# Antibody mutations at the surface of a bacterial DUF3630 family protein

A loop tyrosine marked the site on the target, a bacterial DUF3630 family protein, and the starting antibody Fv gathered its CDR-H2 and CDR-H3 loops around that ring. All structures and outcomes here were computed, not measured in an assay.

Target: MNIYQVRLDKEAVSLAIRGDIDVDRFDDFAEPLAVALDCRVLERQWGADRHQWLLDFEGCRLWLNFEFYGDVAWLASDREEDLEVLEFLASLLKPLIREEQP

Starting Fv: VH: EVQLVESGGGLVQPGGSLRLSCAASGFTFSEYGYNWVRQAPGKGLEWVGEIHLIRGFVTTHYAESVKGRFTISRDDSKNSLYLQMNSLKTEDTAVYYCARDPYRYSISRNSSVGEAPWGQGTTVTVSS VL: DIVMTQTPLSLSVTPGQPASISCKSSQSLESKGMPIRLNWVLQKPGQSPQRLIYEASKRASGVPDRFSGSGSGTDFTLKISRVEAEDVGVYYCMQDRKPKTFGQGTKLEIK

The predicted pose of the binder on its target:
């Protein structure tokens, strides 16, 4: 799992993660991510153009989304109060950020 | 009407630089990714690269043949896509097309595949 | 890079007769629960390319139903049930993973 950038969007209540993500082997990115975030994976769904996994962080339910057009996954919540959780999760990802190789 | 128009092609010497533009109209520019594709005289289509803007991140990918020499950028406030070409070689001689990716960002889980417009192309000739 | 190999590279067809074009990928384009991102593109003489088929078998808007796509894994086929004069041009398969790659093209001519 290689992560290059992380961005919290407070208005959207989402945490965006740019990294090496293969849509055909999404598990190779998403499983280690869930471990690093201390999340349980409750559901693994997919549709025509994306993966969606339901994660649980200490009772807080977050959707991990990945659309196959780009290199960006994001955690999202419908509840504004979950922003604090996303801020904490962003802090857990910060030491994992790597230099992107040419 | 959905439209893409390339410009900036011309004659340039090997080692030179050229910047191509692609002006978009008739749709919301920020909702899509974009590609550059080229076609050398009498040859097939070759993908040059792509650019996406997703959740505030700009991501680009390039064909190996142009990596390190070409840079794709976008200015969503101007509905414009750009291709900066440096260290040009004779094998870069081609018609260059811009093309919109057919998949709209933030579309529901149901596949919604729209038009995949291409521009008319602009010609780049690299010759001494 | 996924190499796309088309056969034949040139095809001469009498109007009204069927045509078939094969495209093989160097690795499987299958994805778990995701559509196969295999496209067919036509470039008519003097024109920009246009999409005919997406997701291996779905016709793009405005494409006549005499065009059909099929296949899975590494093997894909474009069929034209009855070739018409306006079908002249070069047909490309293209896979939509990164980097995106085209086949060499198949030139269709009327005999």
């Amino acid at each position: 799992m290689n992560i290059y950038q992380v961005r919290l969007d407070k208005e959207a209540v989402s945490l965006a993660i740019r990294g090496d993500i293969d849509v055909d082997r999404f598990d190779d990115f998403a499983e280690p991510l869930a471990v690093a975030l201390d999340c349980r994976v409750l559901e693994r769904q997919w549709g025509a153009d994306r993966h969606q996994w339901l994660l649980d962080f200490e009772g807080c339910r977050l959707w991990l989304n990945f659309e196959f057009y780009g290199d960006v996954a994001w955690l999202a919540s419908d509840r504004e109060e979950d922003l604090e959780v996303l801020e904490f999760l962003a802090s857990l990802l910060k030491p994992l950020i790597r230099e992107e190789q040419p | 009407e959905v439209q893409l128009v390339e410009s900036g092609g011309g004659l340039v010497q090997p080692g030179g630089s050229l910047r191509l533009s692609c002006a978009a109209s008739g749709f919301t520019f920020s909702e899509y990714g974009y590609n550059w594709v080229r076609q050398a005289p009498g040859k097939g289509l070759e993908w040059v690269g792509e650019i996406h803007l997703i959740r505030g991140f700009v991501t680009t990918h390039y064909a190996e043949s142009v990596k390190g020499r070409f840079t794709i950028s976008r200015d969503d406030s101007k509905n414009s896509l750009y291709l900066q070409m440096n260290s040009l070689k004779t094998e870069d001689t081609a018609v260059y097309y811009c093309a919109r990716d057919p998949y709209r960002y933030s579309i529901s889980r149901n596949s919604s595949v729209g038009e995949a417009p291409w521009g008319q192309g602009t010609t780049v000739t690299v010759s001494s | 890079d996924i190499v796309m190999t088309q056969t034949p590279l040139s095809l001469s067809v009498t109007p009204g007769q069927p045509a078939s074009i094969s495209c093989k990928s160097s690795q499987s384009l299958e994805s778990k629960g995701m559509p196969i991102r295999l496209n067919w593109v036509l470039q008519k003489p003097g024109q920009s390319p246009q999409r005919l088929i997406y997701e291996a078998s779905k016709r793009a808007s405005g494409v006549p139903d005499r065009f059909s796509g099929s296949g899975s894994g590494t093997d894909f086929t474009l069929k034209i049930s009855r070739v018409e004069a306006e079908d002249v041009g070069v047909y490309y398969c293209m896979q939509d993973r990164k980097p995106k790659t085209f086949g060499q093209g198949t030139k269709l001519e009327i005999k």

Numbering is sequential along each chain, and antibody residues are labelled heavy or light.

## Heavy Tyr103Phe + light Met34Tyr + light Arg37Met

These mutations sent predicted binding far below that of the start. All three original side chains had touched target Phe68, with heavy Tyr103 also meeting target Tyr69. The mutant could not be placed reliably, and no single change could be blamed.

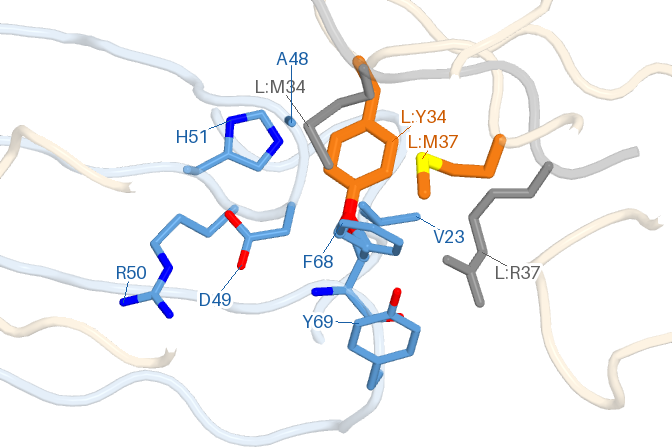
Light Met34Tyr and Arg37Met near target Arg50, Phe68 and Tyr69, with old side chains gray, new ones orange and target residues blue. Here and below, any dashes link polar atoms that lie close in one sampled model; the text follows the consensus of the predictions, so the two can differ.

## Heavy His52Val

With heavy His52Val, predicted affinity fell sharply. This CDR-H2 histidine had rested against target Tyr69 and hydrogen-bonded to its backbone. The mutant's pose was uncertain, but short, nonpolar valine probably lacked both the reach and the donor needed here.

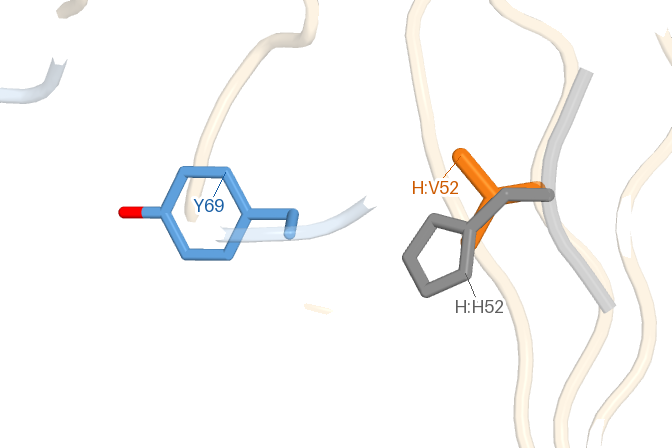
Heavy His52Val beside target Tyr69.

## Heavy Gly56Glu + light Gly33Leu + light Arg97Asn

Modelled affinity decreased greatly after these mutations. The backbone of heavy Gly56 had bonded to target Arg7, light Gly33 had grazed target Trp46, and light Arg97 had formed a salt bridge with target Asp24. Crowding or the loss of that charge pair may have hurt, but no dependable structure emerged.

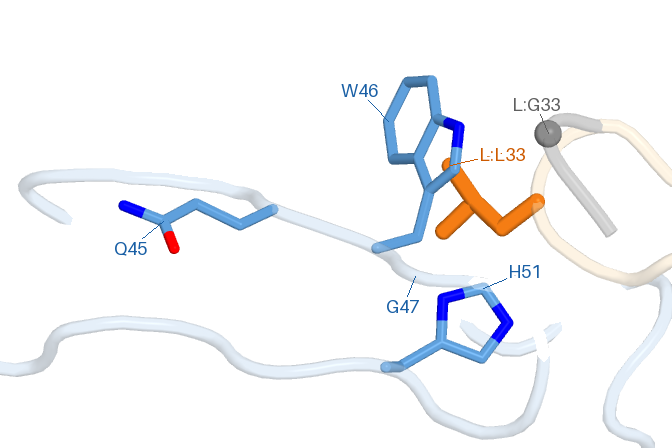
Light Gly33Leu laid onto the earlier pose, near target Trp46, Gly47 and His51.

## Heavy Thr59His + heavy Ser111Met + light Met34Val

The computed outcome of this trio was strongly negative. Heavy Thr59 had touched target Arg18, while heavy Ser111 had no stable partner. Light Met34 had lain against target Asp49, Arg50 and Phe68, a span valine might not cover. Without a trustworthy pose, the cause stayed open.

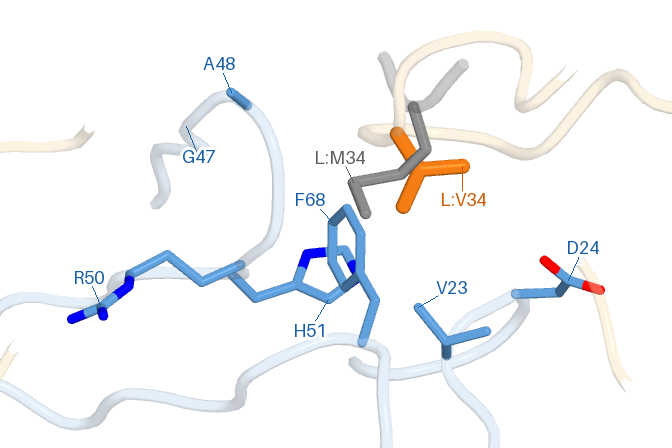
Light Met34Val near target Arg50, His51 and Phe68.

## Heavy Ile107Trp + light Ser31Arg + light Gly33Val

The complex bearing these mutations was predicted to be looser. Light Ser31 had hydrogen-bonded to target Asp24, whereas the other two positions had only brushed the target. Each replacement added bulk, a possible cause that the uncertain pose could not confirm.

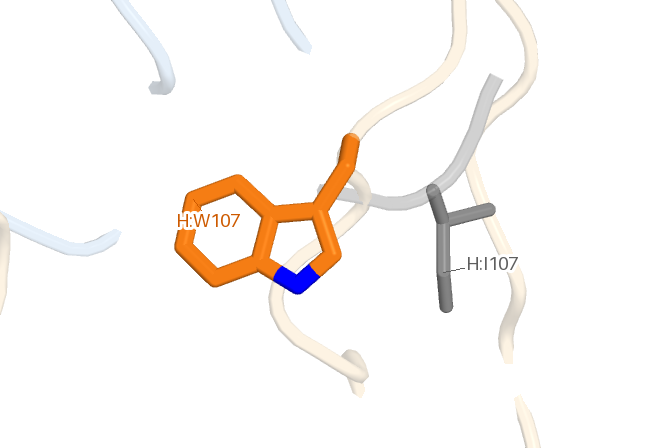
Heavy Ile107Trp laid onto the earlier pose, with no target residue close enough to draw.

## Light Glu30Met

Light Glu30Met left predicted binding about flat. Neither side chain engaged the target steadily, which probably explained the tolerance, although some packing was lost elsewhere. The mutation was not kept.

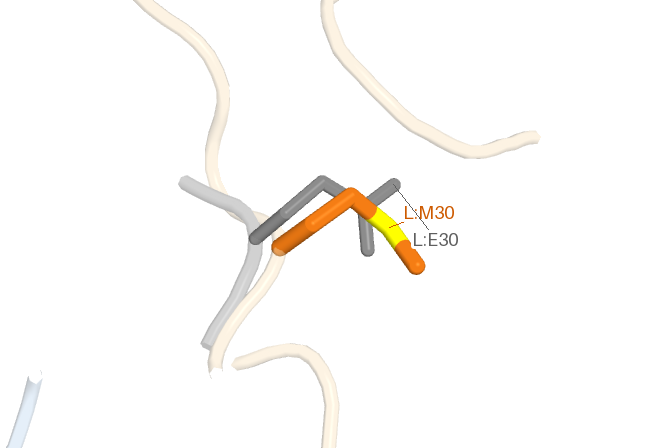
Light Glu30Met, with no target residue close enough to draw.

## Light Gly33Ala

With light Gly33Ala alone, expected affinity fell steeply. The glycine had only skimmed target Trp46 and Gly47, and the mutant had no reliable pose, so contacts did not explain the loss. Since the leucine and valine mutants also fared poorly, CDR-L1 may have needed glycine's small size or backbone freedom.

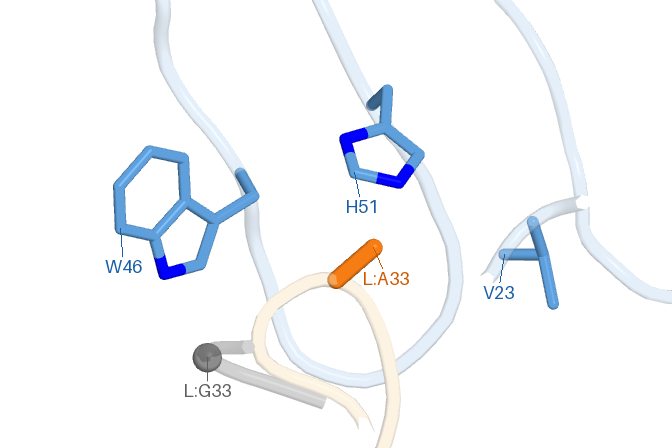
Light Gly33Ala laid onto the earlier pose, near target Val23, Trp46 and His51.

## Heavy Phe57Tyr

Predicted affinity decreased following heavy Phe57Tyr. The phenylalanine had covered a strand surface formed by target Gln5, Val6, Arg7, Ala16, Arg18 and Val72. An added hydroxyl may have been costly to bury there, though the mutant's placement was unclear.

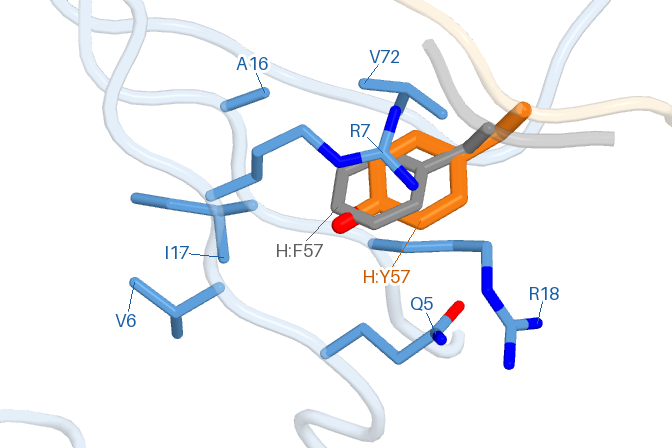
Heavy Phe57Tyr near target Arg7, Ala16, Arg18 and Val72.

## Light Arg37Met

The computed effect of light Arg37Met was roughly neutral, and the start remained the best design so far. Methionine kept the contact with target Phe68 and added Trp46, while heavy His52 lost its hydrogen bond. The first mutant's decline therefore probably involved its other mutations.

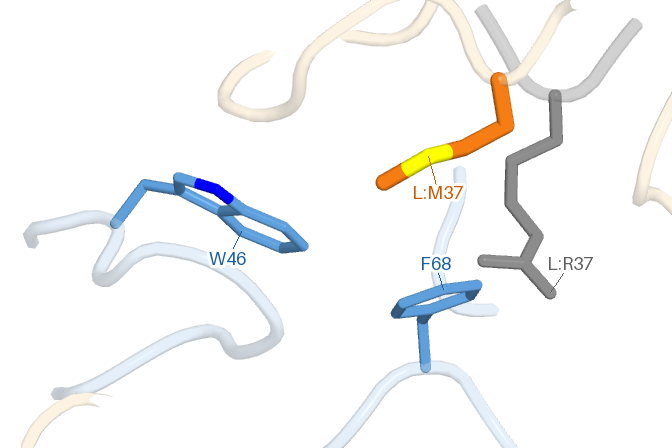
Light Arg37Met beside target Trp46 and Phe68.

## Heavy Arg55Leu

The complex with heavy Arg55Leu was predicted to be tighter, making this the best design so far. Arginine had lain against target Ala16, Val72 and Trp74. Leucine kept target Ala16 and Trp74, reached Asp9 and Ser14, and bonded through its backbone to Arg7. A compact nonpolar side chain plausibly suited this partly hydrophobic patch. The pose also shifted, bringing heavy Ile54 onto target Trp74.

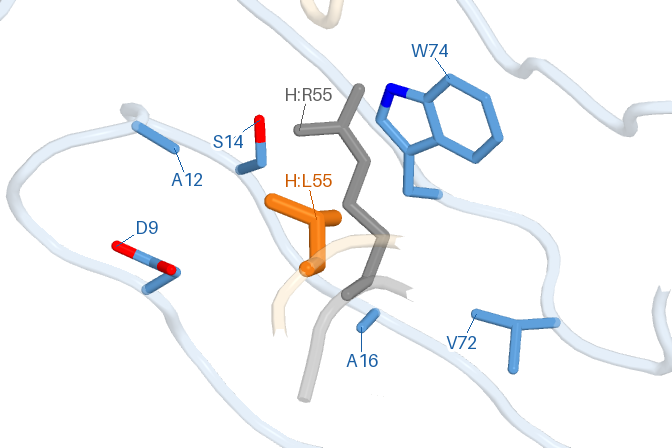
Heavy Arg55Leu among target Asp9, Ser14, Ala16 and Trp74.

## Heavy His52Arg

Added to the leucine design, heavy His52Arg left predicted binding level and was not retained. Arginine stayed against target Tyr69 and gained a salt bridge with target Glu67, but heavy Asp101 lost its hydrogen bond to that tyrosine. The gains and losses may have cancelled.

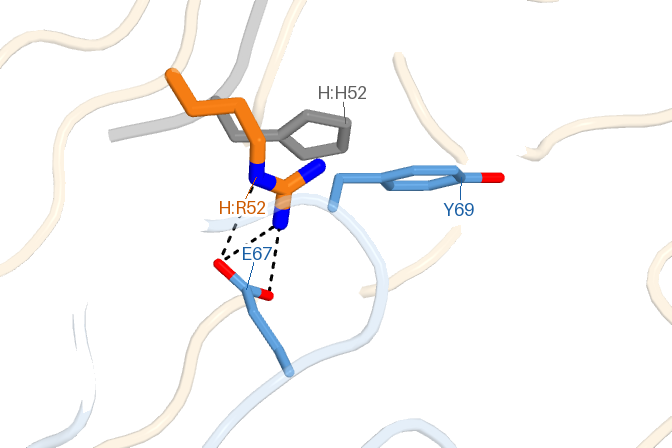
Heavy His52Arg beside target Glu67 and Tyr69.

## Heavy Tyr105Phe

With heavy Tyr105Phe, modelled affinity rose, and the mutation was carried forward. In the shifted pose, either ring at this CDR-H3 position lay against target Glu67 and Trp74, so removing the hydroxyl perhaps made burial cheaper. Elsewhere, heavy Asp101 no longer sat close to the like charge of target Asp49.

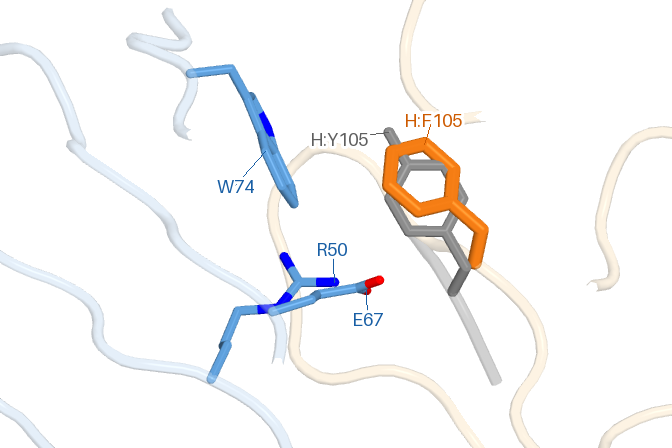
Heavy Tyr105Phe near target Arg50, Glu67 and Trp74.

## Heavy Ile107Gly

Relative to the best design so far, expected affinity decreased with heavy Ile107Gly. Glycine preserved a backbone hydrogen bond to target Arg50 but lost one to Trp74, along with isoleucine's packing against target Ala12. Added flexibility may also have loosened CDR-H3.

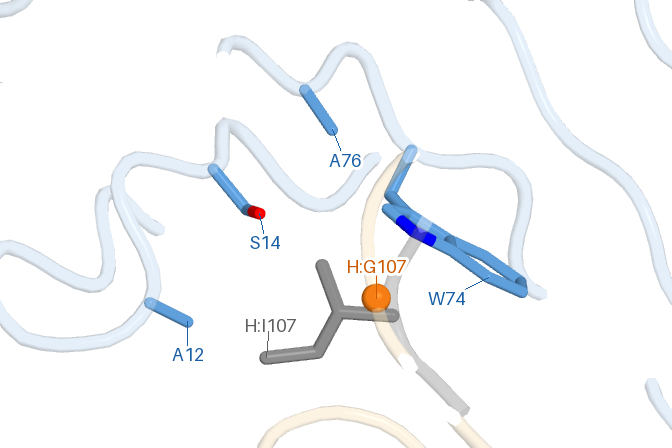
Heavy Ile107Gly near target Ala12, Ser14 and Trp74.

## Heavy Leu55Tyr + heavy Asn110Phe + light Arg97Leu

The computed result of this combination was heavily unfavorable. It replaced the leucine against target Trp74, an asparagine bonded to the backbone of target Ala48, and the arginine paired with target Asp24. Any of these could have mattered, and no credible pose separated them.

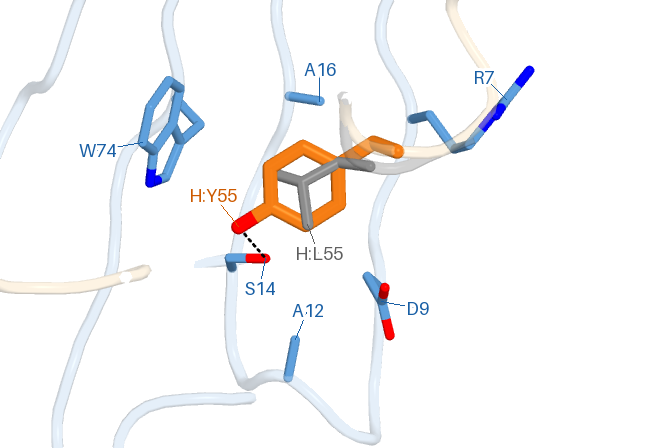
Heavy Leu55Tyr near target Asp9, Ser14, Ala16 and Trp74.

## Heavy His52Arg + heavy Asn110Asp + light Pro35Ala

This mutant was predicted to form a tighter complex and became the best design so far. Heavy Arg52 added a hydrogen bond to the backbone of target Tyr69. Heavy Asp110 kept asparagine's contacts with target Gly47 and Ala48, despite nearby target Asp49. Light Ala35 traded proline's packing on target Ala48 for a bond between their backbones, perhaps using the amide hydrogen that proline lacks. Heavy His52Arg had been neutral alone in an earlier background, and the credit could not be divided.

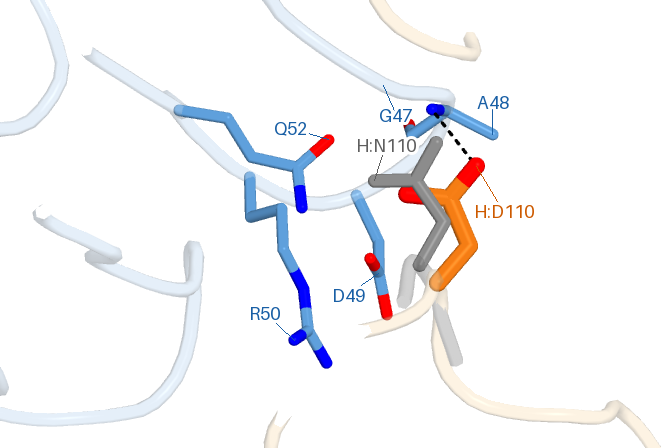
Heavy Asn110Asp near target Gly47, Ala48 and Asp49.

## Heavy Ser111Asn

Heavy Ser111Asn kept predicted binding about the same and was not adopted. The serine by now hydrogen-bonded to target Asp49, Arg50 and Glu67. Asparagine, also small and polar, preserved most of that network.

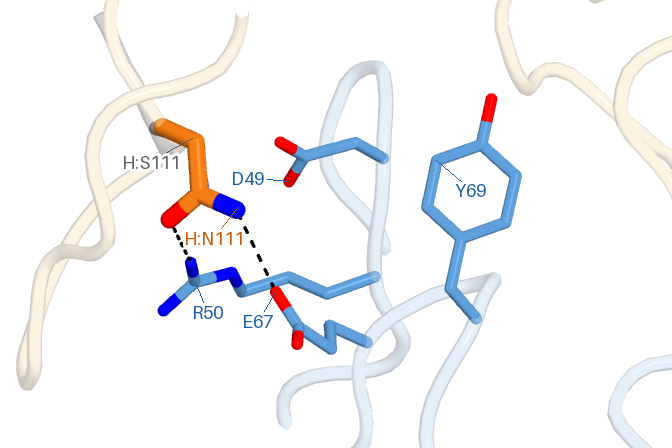
Heavy Ser111Asn among target Asp49, Arg50 and Glu67.

## Heavy Gly56Tyr

With heavy Gly56Tyr, predicted affinity fell. Tyrosine leaned on target Arg7 and Asp9, where glycine had made little contact, but heavy Arg52 and Leu55 lost their hydrogen bonds to the target. Bulk here probably disturbed CDR-H2, consistent with the earlier glutamate-containing mutant.

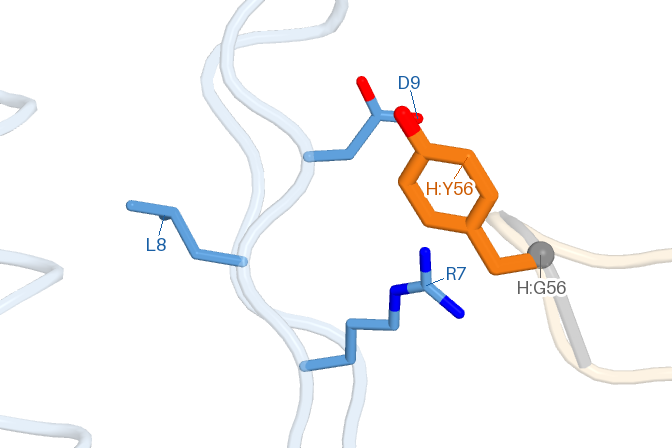
Heavy Gly56Tyr beside target Arg7, Leu8 and Asp9.

## What this target wanted

The best design overall carried heavy His52Arg + Arg55Leu + Tyr105Phe + Asn110Asp with light Pro35Ala, and its predicted binding was far better than the start's.

Final Fv: VH: EVQLVESGGGLVQPGGSLRLSCAASGFTFSEYGYNWVRQAPGKGLEWVGEIRLILGFVTTHYAESVKGRFTISRDDSKNSLYLQMNSLKTEDTAVYYCARDPYRFSISRDSSVGEAPWGQGTTVTVSS VL: DIVMTQTPLSLSVTPGQPASISCKSSQSLESKGMAIRLNWVLQKPGQSPQRLIYEASKRASGVPDRFSGSGSGTDFTLKISRVEAEDVGVYYCMQDRKPKTFGQGTKLEIK

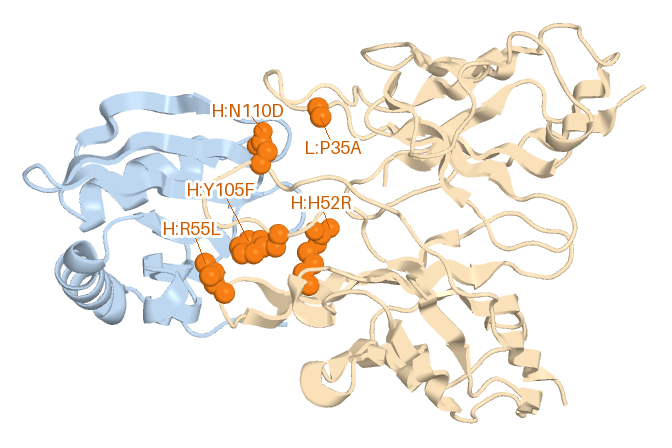
The final complex, with the target pale blue, the binder pale orange and side chains that differ from the start as orange spheres.

The predictions favored nonpolar side chains over the target's strands: heavy Ile54, Leu55 and Phe105 around target Trp74, heavy Phe57 over target Ala16 and Val72, and heavy Ile107 reaching nearby target Ala12.

Along the target's loops and beside them, they favored hydrogen bonding, with histidine or arginine at heavy 52 against target Tyr69, and a small polar residue at heavy 111. Backbone bonds from CDR-H3 and light Ala35 held the target's Ala48 to Gln52 stretch. Light Met34 covered target Phe68, and light Arg97 and Lys98 paired with target Asp24 and Asp71, though none of these three was tested alone.

The predictions argued against replacing light Gly33 or heavy Gly56, placing hydroxyls on the rings at heavy 57 and 105, or shrinking heavy 52 to valine or heavy 107 to glycine.